The target is formate dehydrogenase from a Myxococcales bacterium, possibly a single domain of it.

Target sequence: MARVLGKSLQGMLESVAKAGEPRNLERDRAHRALKRCGEEVDAGRLARAVQRALGYVPPRALPLLAERAGLTAESLLTRLEALEEIRLEPECQQRIEICSGRTCARRGGAKLIRLARGTLGVNMFETTPGQQIRLEPFRCFGQCARAPNIRMNGVIQGAMTEKRFGLLLGLLGRGKR

Starting minibinder sequence: GYLVFSDEEGSLEEDLDDAEEDLEDYAFMMVYNAREDPEDAAESLRELEREAERDPRAQRVFAEAIRALRRLAQ

Here is the predicted structure of the unmutated complex.
């Protein structure tokens, strides 16, 4: 089990560093979903395939969809907004954002990310299947007097510790029941 | 669990593994933050380079992040 997320961070860093081709980021996952669609070019069906794989249609998938469907990005958005089942925002009951600014990173933010990934079984930019908990970074404005910070369902909580965060993560898992 | 021996030496291997994962997630945060705000890239780069000079684990773990930050700081 030591290799569960073994080199996934390094893969994520490489993906982020290669702008526009993040391996674990939403564009890359959408690209793989579209490759499974074979010769399909219908925008609605392509969008549903992306949504099935990622839980929604992220902004980074839109250029891929538009190119595949032969539409401009604007025409694609108009068509997708008309489809009731297409979600352009992440579908989740809970959203956890971990501040990724330099001050928060230095004051233990990395440990919070590791704890969240281990506890939830997902990487950044992923959502748990059964509990609908989404894990994301967010950029803070720097000089956070109460680092490290998280934002949980829109509420910022500062001076976060591993123990307190672990408790919060446990409560979120049980809150869906 | 609570260990019997000193945690300074008896848990060095475990500390190194945890430290590497922390360094990996730290590097992720620095690159992500610089992607969101390129004005921070140069300072983030210097911070990672400084840690890499002090710590062979950081030198190894930060290598990719440092390359990415150099591109963002151009």
């Amino acid at each position: 089990m030591a290799r569960v997320l073994g080199k996934s961070l390094q893969g994520m860093l490489e993906s982020v560093a290669k702008a526009g081709e993040p391996r674990n980021l939403e564009r890359d996952r959408a690209h793989r979903a579209l490759k499974r669609c074979g010769e399909e070019v219908d925008a609605g069906r392509l969008a549903r395939a992306v949504q099935r794989a990622l839980g929604y249609v992220p902004p980074r998938a839109l250029p891929l969809l538009a190119e595949r469907a032969g539409l401009t990005a604007e025409s694609l958005l108009t068509r997708l907004e008309a489809l009731e089942e297409i979600r352009l925002e992440p579908e989740c009951q809970q959203r956890i954002e971990i501040c990724s600014g330099r001050t928060c990173a230095r004051r233990g933010g990395a440990k919070l990310i590791r704890l969240a990934r281990g506890t939830l079984g997902v990487n950044m930019f992923e959502t748990t299947p059964g509990q609908q908990i989404r894990l994301e970074p967010f950029r803070c404005f720097g000089q956070c007097a109460r680092a490290p910070n998280i934002r949980m369902n829109g509420v910022i909580q500062g001076a976060m510790t591993e123990k307190r965060f672990g408790l919060l993560l446990g409560l979120l898992g049980r809150g869906k029941r | 669990g609570y260990l019997v021996f000193s945690d300074e030496e008896g848990s060095l291997e475990e500390d190194l593994d945890d430290a590497e994962e922390d360094l990996e997630d730290y590097a992720f945060m620095m690159v992500y933050n610089a992607r969101e705000d390129p004005e921070d890239a140069a300072e983030s780069l210097r911070e990672l380079e400084r840690e890499a000079e002090r710590d062979p684990r950081a030198q190894r773990v930060f290598a990719e992040a440092i390359r990415a930050l150099r591109r963002l700081a151009q």

All structures and binding outcomes here are computer predictions, not measurements.

Variant p.Tyr32Leu/p.Asp40Glu/p.Glu43Lys is annotated as lowering predicted affinity relative to the parent, meaning the best design so far, here the starting one. In the parent, Tyr32 of helix 1 rests against target Ser100, Pro137 and Phe138. In helix 2, Asp40 forms a salt bridge with target Arg102, which Glu43 also touches. Losing an aromatic ring and putting a positive charge near arginine could both hurt, but the variant has no reliable pose to explain the result. The parent stays.

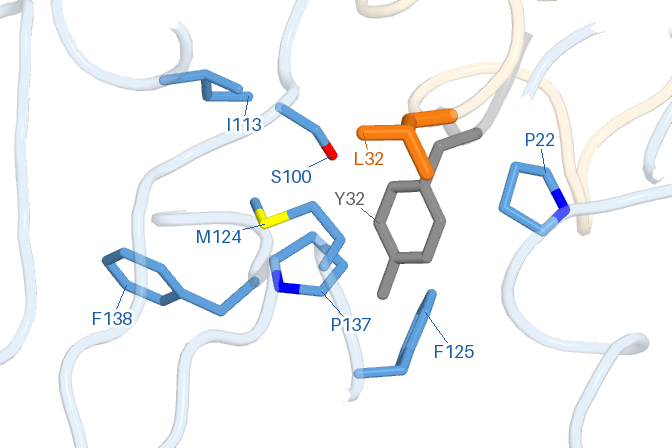
p.Tyr32Leu near target Ser100, Pro137 and Phe138, with the old side chain gray, the new one orange and target residues blue. The close-ups each come from a single predicted structure, whose polar contacts are dashed; only those that persist from model to model count as bonds in the text.

p.Ser6Ile/p.Glu21Gln/p.Phe28Trp renders the binder far less potent in the prediction and is dropped. The parent's loop residue Ser6 has no stable contact, Glu21 pairs with target Arg114, and Phe28 in helix 1 nestles against target Met12, Leu13, Met124 and Pro137. Tryptophan may be too bulky there, though the variant's placement is uncertain and no mutation is isolated.

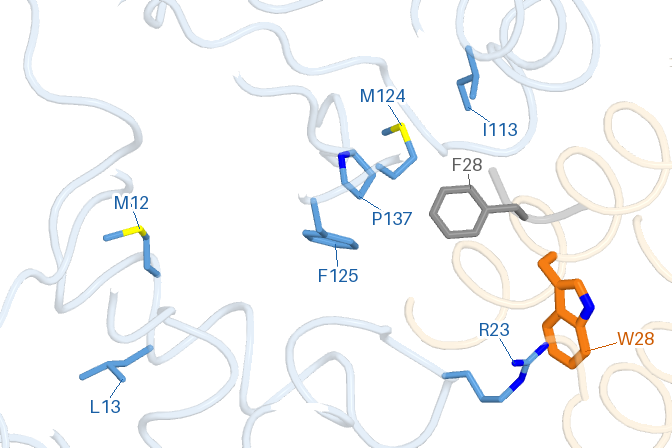
p.Phe28Trp among target Met12, Leu13, Met124 and Pro137.

p.Asp40Ala/p.Glu43Met/p.Glu47Ile on the target: probable large impairment. These three helix 2 acids face target Arg102 and Arg106, with Asp40 bridging to the first and Glu47 to the second. Nonpolar replacements cannot balance those charges, which may be why no convincing complex emerges. The parent is kept.

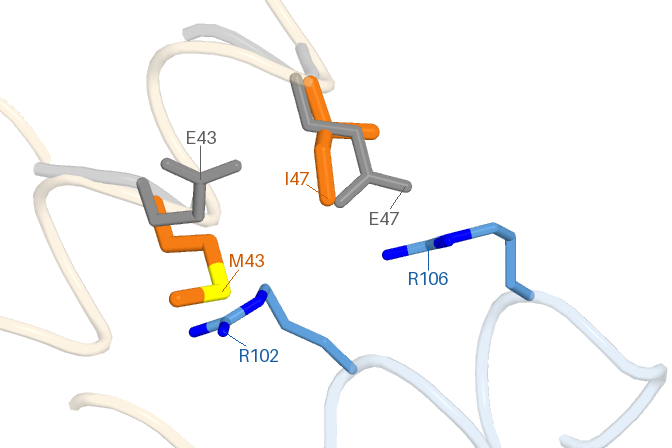
p.Glu47Ile and p.Glu43Met overlaid beside target Arg102 and Arg106.

Change: p.Glu47Asp. Predicted effect on the binder's hold on the target: tighter. Glu47 pairs only with target Arg106, whereas the shorter aspartate pairs with both Arg102 and Arg106. As the binder resettles, its Glu43 takes up a salt bridge to Arg102, its Asp40 gives one up, and its Tyr2 meets Arg106. A better-placed negative charge is the likely benefit. This becomes the parent.

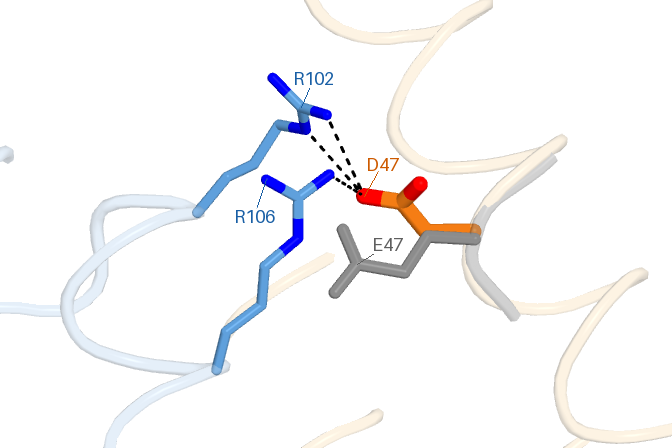
p.Glu47Asp overlaid beside target Arg102 and Arg106.

p.Asp47Asn probably impairs binding. Asparagine is about the same size but neutral: both salt bridges disappear, and it only grazes target Arg102. New bridges from binder Asp40 to target Arg102 and Arg139 do not make up the difference, suggesting that charge matters at position 47. Asp47 stays.

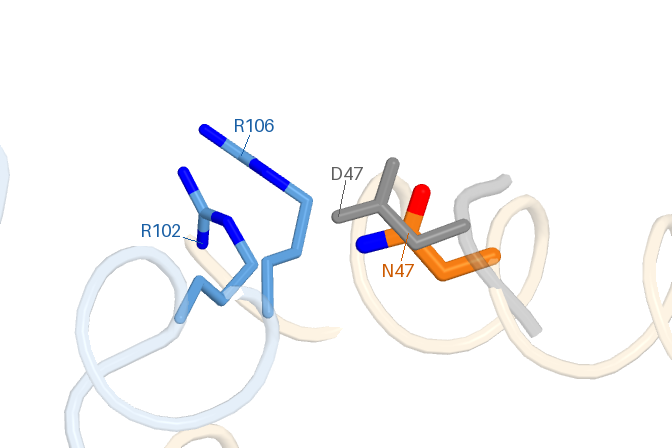
p.Asp47Asn beside target Arg102 and Arg106.

On this prediction, p.Asp37Tyr would make binding weaker. Asp37, in the loop between helices 1 and 2, forms a salt bridge with target Arg139. A bulky, neutral tyrosine cannot replace that pairing, a plausible cause, although the variant cannot be placed with confidence. It is discarded.

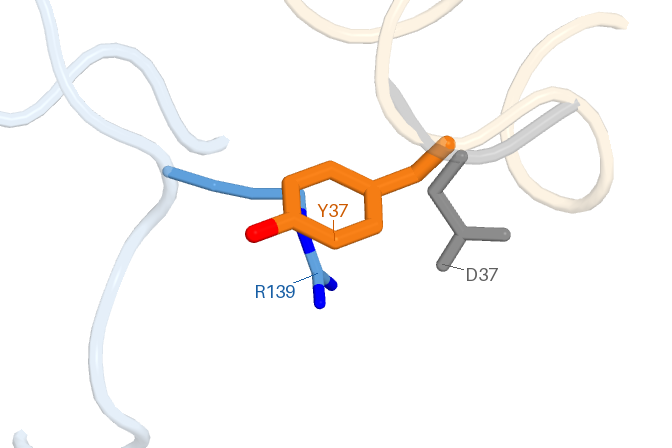
p.Asp37Tyr overlaid near target Arg139.

Variant p.Glu14Asp/p.Phe28Trp is annotated as sharply lowering predicted affinity. The parent's loop residue Glu14 has no lasting contact, while Phe28 lies against target Met124 and Pro137. No dependable pose results. Trp28 is the likelier cause, having now appeared in two large losses, but it is not tested alone. The parent stands.

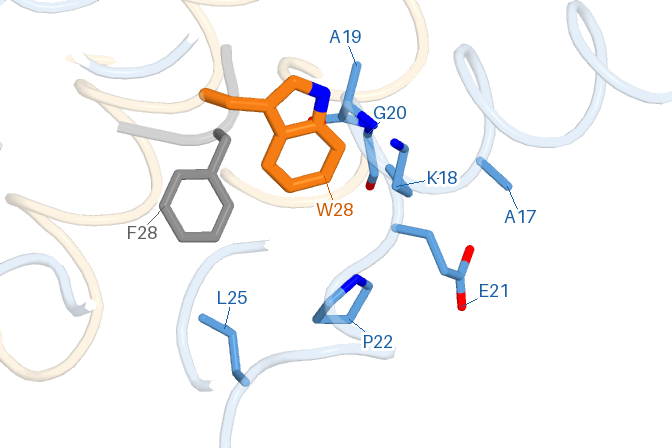
p.Phe28Trp overlaid near target Ala17, Glu21 and Pro22.

p.Phe5Glu/p.Met30Asp/p.Glu64Lys is predicted to render the binder much less potent and is set aside. In the parent, loop residue Phe5 brushes target Lys111, Met30 in helix 1 leans on target Arg102, and Glu64 in helix 3 sits near the like-charged target Glu21. All three new charges look complementary, so these contacts do not explain the loss, and the variant's pose is unresolved. Aspartate's poor fit in helices might contribute.

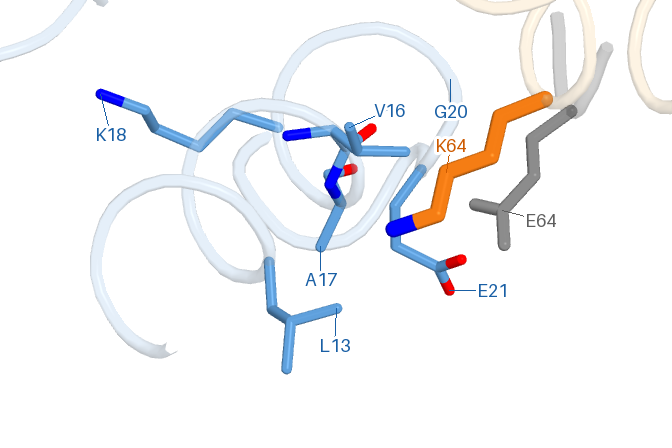
p.Glu64Lys overlaid near target Ala17, Lys18 and Glu21.

p.Asp18Glu/p.Glu21Gln on the target: probable improvement. Both helix 1 positions touch target Arg114 before and after, and Glu18 keeps the salt bridge that Asp18 made. The pose moves and binder Tyr2 leaves target Arg106. The contacts do not account for the gain, though glutamate does suit helices better than aspartate. Both mutations enter the parent.

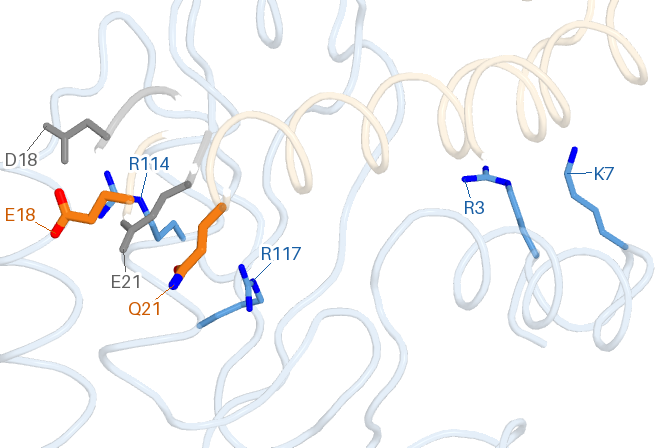
p.Glu21Gln and p.Asp18Glu near target Arg114 and Arg117.

Change: p.Phe28Val/p.Met30Glu/p.Asp40Glu. Expected effect on the binder's hold: much looser. The parent's Phe28 covers target Met124, Phe125 and Pro137, while Met30 and Asp40 meet target Arg102, the latter through a salt bridge. Valine could leave the hydrophobic patch underfilled, but with three mutations and no credible pose the cause is open. None is kept.

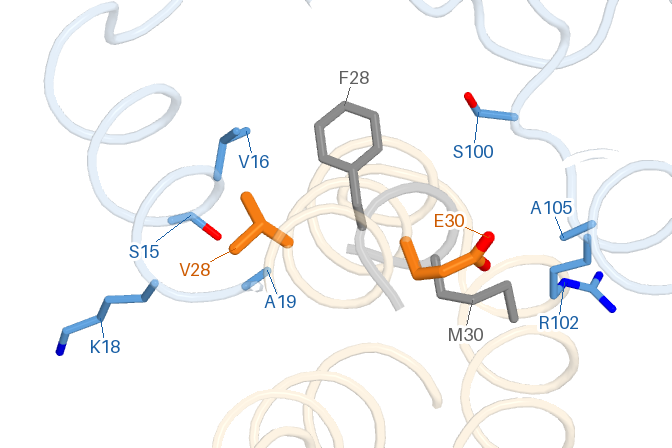
p.Phe28Val and p.Met30Glu overlaid near target Val16, Arg102 and Ala105.

p.Asp40Glu probably impairs binding severely. Asp40 lies against target Arg102 and pairs with its charge. Glutamate keeps the charge but adds one carbon, and the model no longer finds a clear binding position. Reach therefore seems to matter in this parent, which retains Asp40.

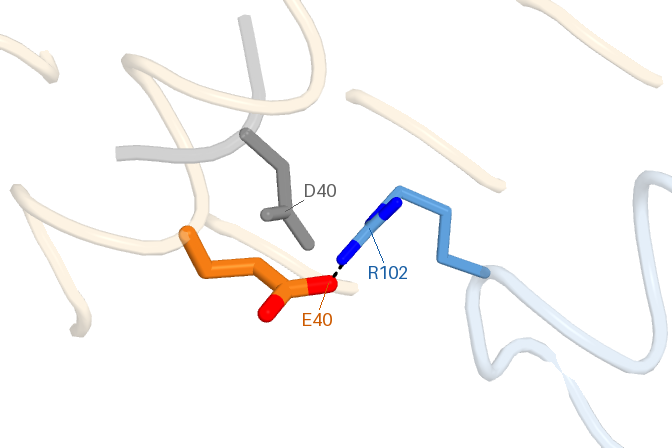
p.Asp40Glu beside target Arg102.

On this prediction, p.Phe5Gln/p.Glu36Trp would make binding far weaker. The parent's Phe5 touches target His31, and Glu36, at the end of helix 1, pairs with target Lys7 and lies along target Arg139. Trading an acid for a large ring between basic residues may be costly, but the mutations are not separated and the variant's pose is doubtful. The parent is unchanged.

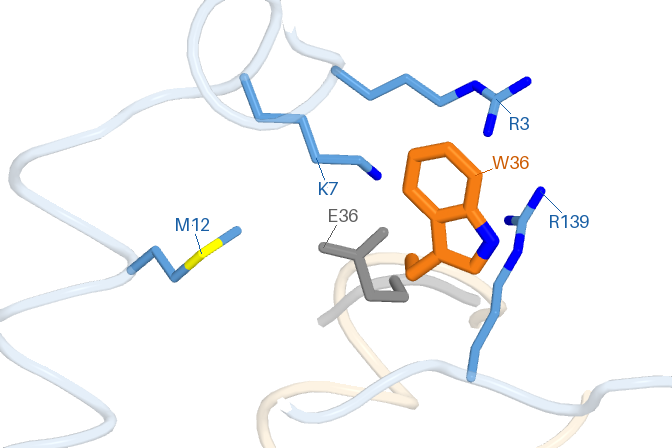
p.Glu36Trp overlaid near target Lys7 and Arg139.

Variant p.Glu9Arg/p.Phe28Asp is annotated as greatly lowering predicted affinity and is dropped. The parent's loop residue Glu9 has no regular partner, whereas Phe28 contacts target Met124, Phe125 and Pro137. A small, charged side chain suits that nonpolar surface poorly and is the likelier cause, though no trustworthy structure confirms it.

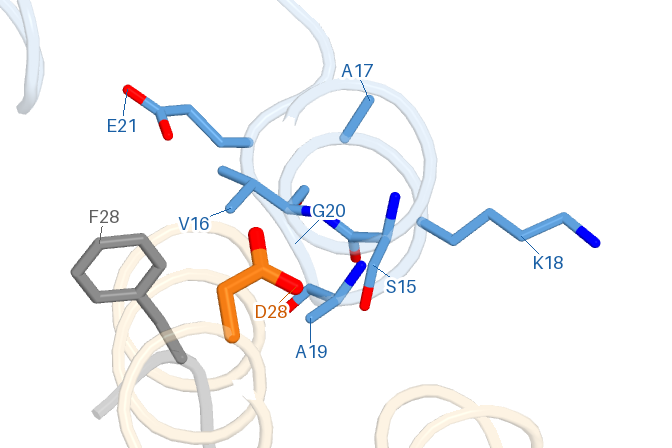
p.Phe28Asp overlaid near target Val16, Ala17 and Glu21.

p.Tyr32Leu renders the binder far less potent in the model. Tyr32 spans target Ser100, Phe125, Pro137 and Phe138. Leucine is hydrophobic but lacks the broad ring and hydroxyl, and the variant has no well-defined pose. Since this mutation stands alone, the parent evidently depends on its tyrosine, which is retained.

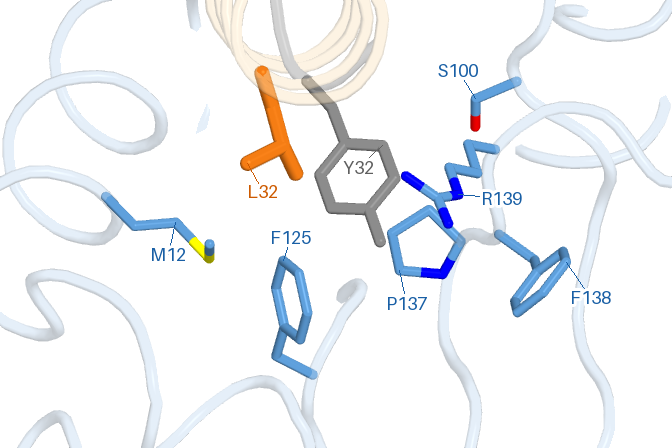
p.Tyr32Leu overlaid near target Ser100, Phe125, Pro137 and Phe138.

p.Asp25Asn/p.Glu39Arg/p.Ser44Asn on the target: probable large improvement. In helix 1, Asp25 has a salt bridge to target Arg117 and a hydrogen bond to the target's backbone at Arg114. In the shifted pose, Asn25 hydrogen-bonds to Arg117 and the backbone of target Ala110, while still touching Ala110 and Ile113. Unlike aspartate, its amide can donate a hydrogen bond.

In helix 2, Ser44 hardly reaches target Arg102, whereas the longer Asn44 lies against it and forms a hydrogen bond. Position 39 has no consistent contact either way. The asparagines offer a plausible explanation, but credit cannot be divided. All three mutations pass into the parent.

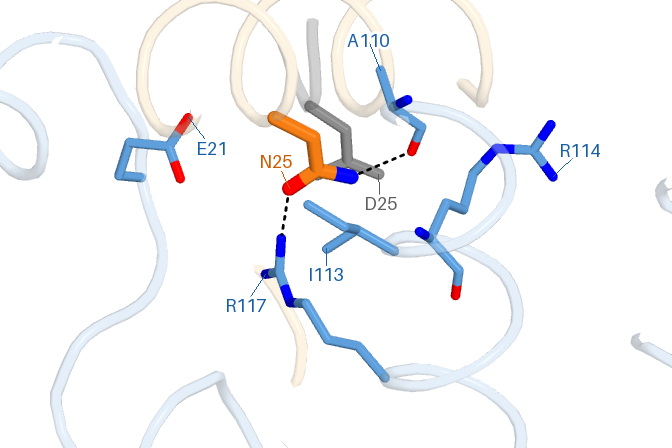
p.Asp25Asn near target Ala110, Ile113, Arg114 and Arg117.

Change: p.Ser11Ile/p.Asp40Glu/p.Arg50Glu. Predicted effect on the binder's hold: about the same. Ile11 gives a previously free loop position a contact with target Val4, and position 50 in helix 2 stays unengaged. Glu40 keeps Asp40's bridge to target Arg139 but loses the one to Arg102.

The pose shifts, taking binder Glu36 and Asp37 off Arg139. Meanwhile binder Glu24, Val31 and Asn33 gain contacts with target Arg117, Leu13 and Ser100, respectively. These gains may offset the losses, and the cost of Glu40 appears to depend on context. The parent stays.

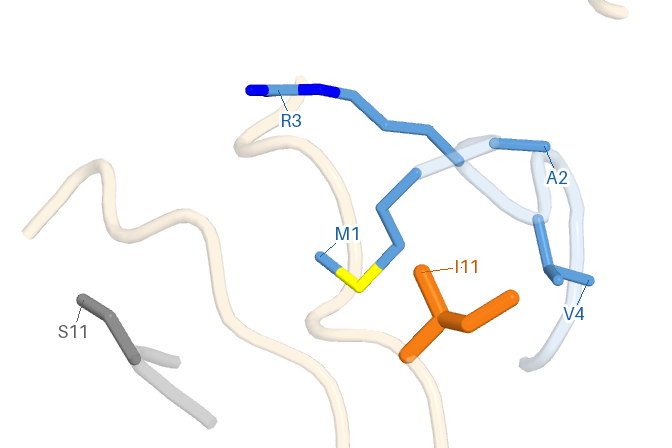
p.Ser11Ile overlaid near target Arg3 and Val4.

p.Phe5Trp/p.Phe28Leu probably impairs binding. Position 5 has no persistent contact with either ring. Phe28 reaches target Ile113, Met124, Phe125 and Pro137, but Leu28 meets only Met12 and Met124, and binder Tyr32 slips off target Ser100 as the pose changes. Binder Glu20, Glu24 and Val31 find new partners, apparently not enough. Poorer filling at position 28 is the likely cause, and neither mutation is kept.

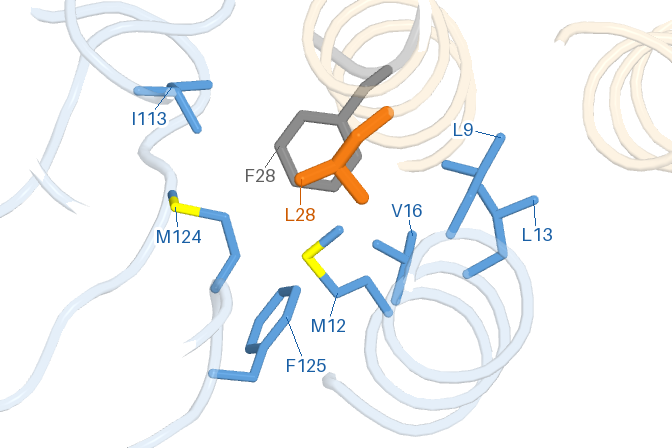
p.Phe28Leu near target Met12, Ile113, Met124 and Phe125.

On this prediction, p.Glu9Asp would make binding essentially no different. The pose moves, but neither acid at this loop position holds on to the target, consistent with the neutral result. Glu9 remains.

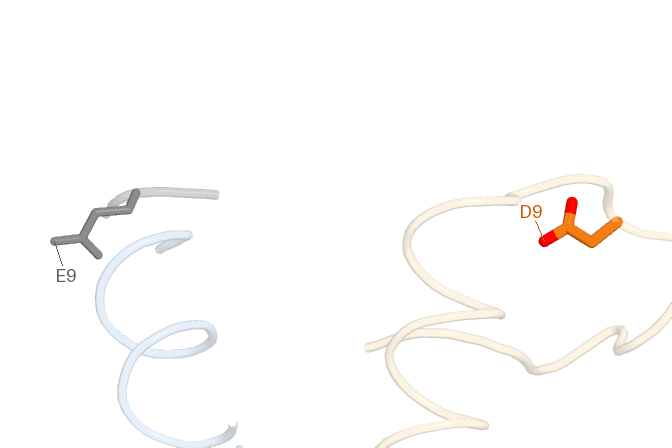
p.Glu9Asp overlaid, with no target residue close enough to draw.

The best design overall is p.Asp18Glu/p.Glu21Gln/p.Asp25Asn/p.Glu39Arg/p.Ser44Asn/p.Glu47Asp. It is predicted to bind far better than the starting design, with a confidently modelled interface.

Final sequence: GYLVFSDEEGSLEEDLDEAEQDLENYAFMMVYNAREDPRDAAENLRDLEREAERDPRAQRVFAEAIRALRRLAQ

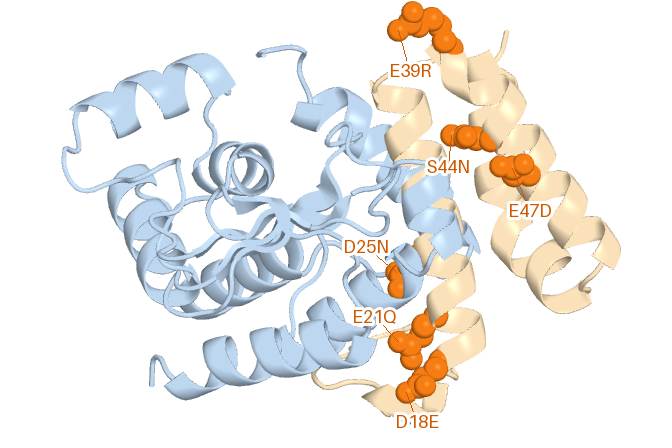
The final complex, with the target pale blue, the binder pale orange and side chains that differ from the start as orange spheres.

Against this target, the predictions favor a nonpolar center on helix 1. Binder Phe28 and Tyr32 cover the target surface around Phe125 and Pro137, and Met29 lies against target Ala105, Gly109, Ala110 and Ile113. Every variant replacing either aromatic residue fares worse, although only Tyr32 is tested alone.

Around that center, they favor acids and amides matched to the target's arginines. Binder Glu18 and Asp22 pair with Arg114, with Gln21 alongside. Asp37 and Asp40 pair with Arg139, Asp40, Glu43 and Asp47 with Arg102, and Asp47 also with Arg106. Binder Asn25 and Asn44, introduced together, hydrogen-bond to Arg117 and Arg102, respectively. Short acids are preferred at position 47 and, depending on context, at 40.

The predictions argue against smaller or larger side chains at position 28, leucine at 32, loss of the negative charge at 37 or 47, and nonpolar replacement of the helix 2 acid cluster.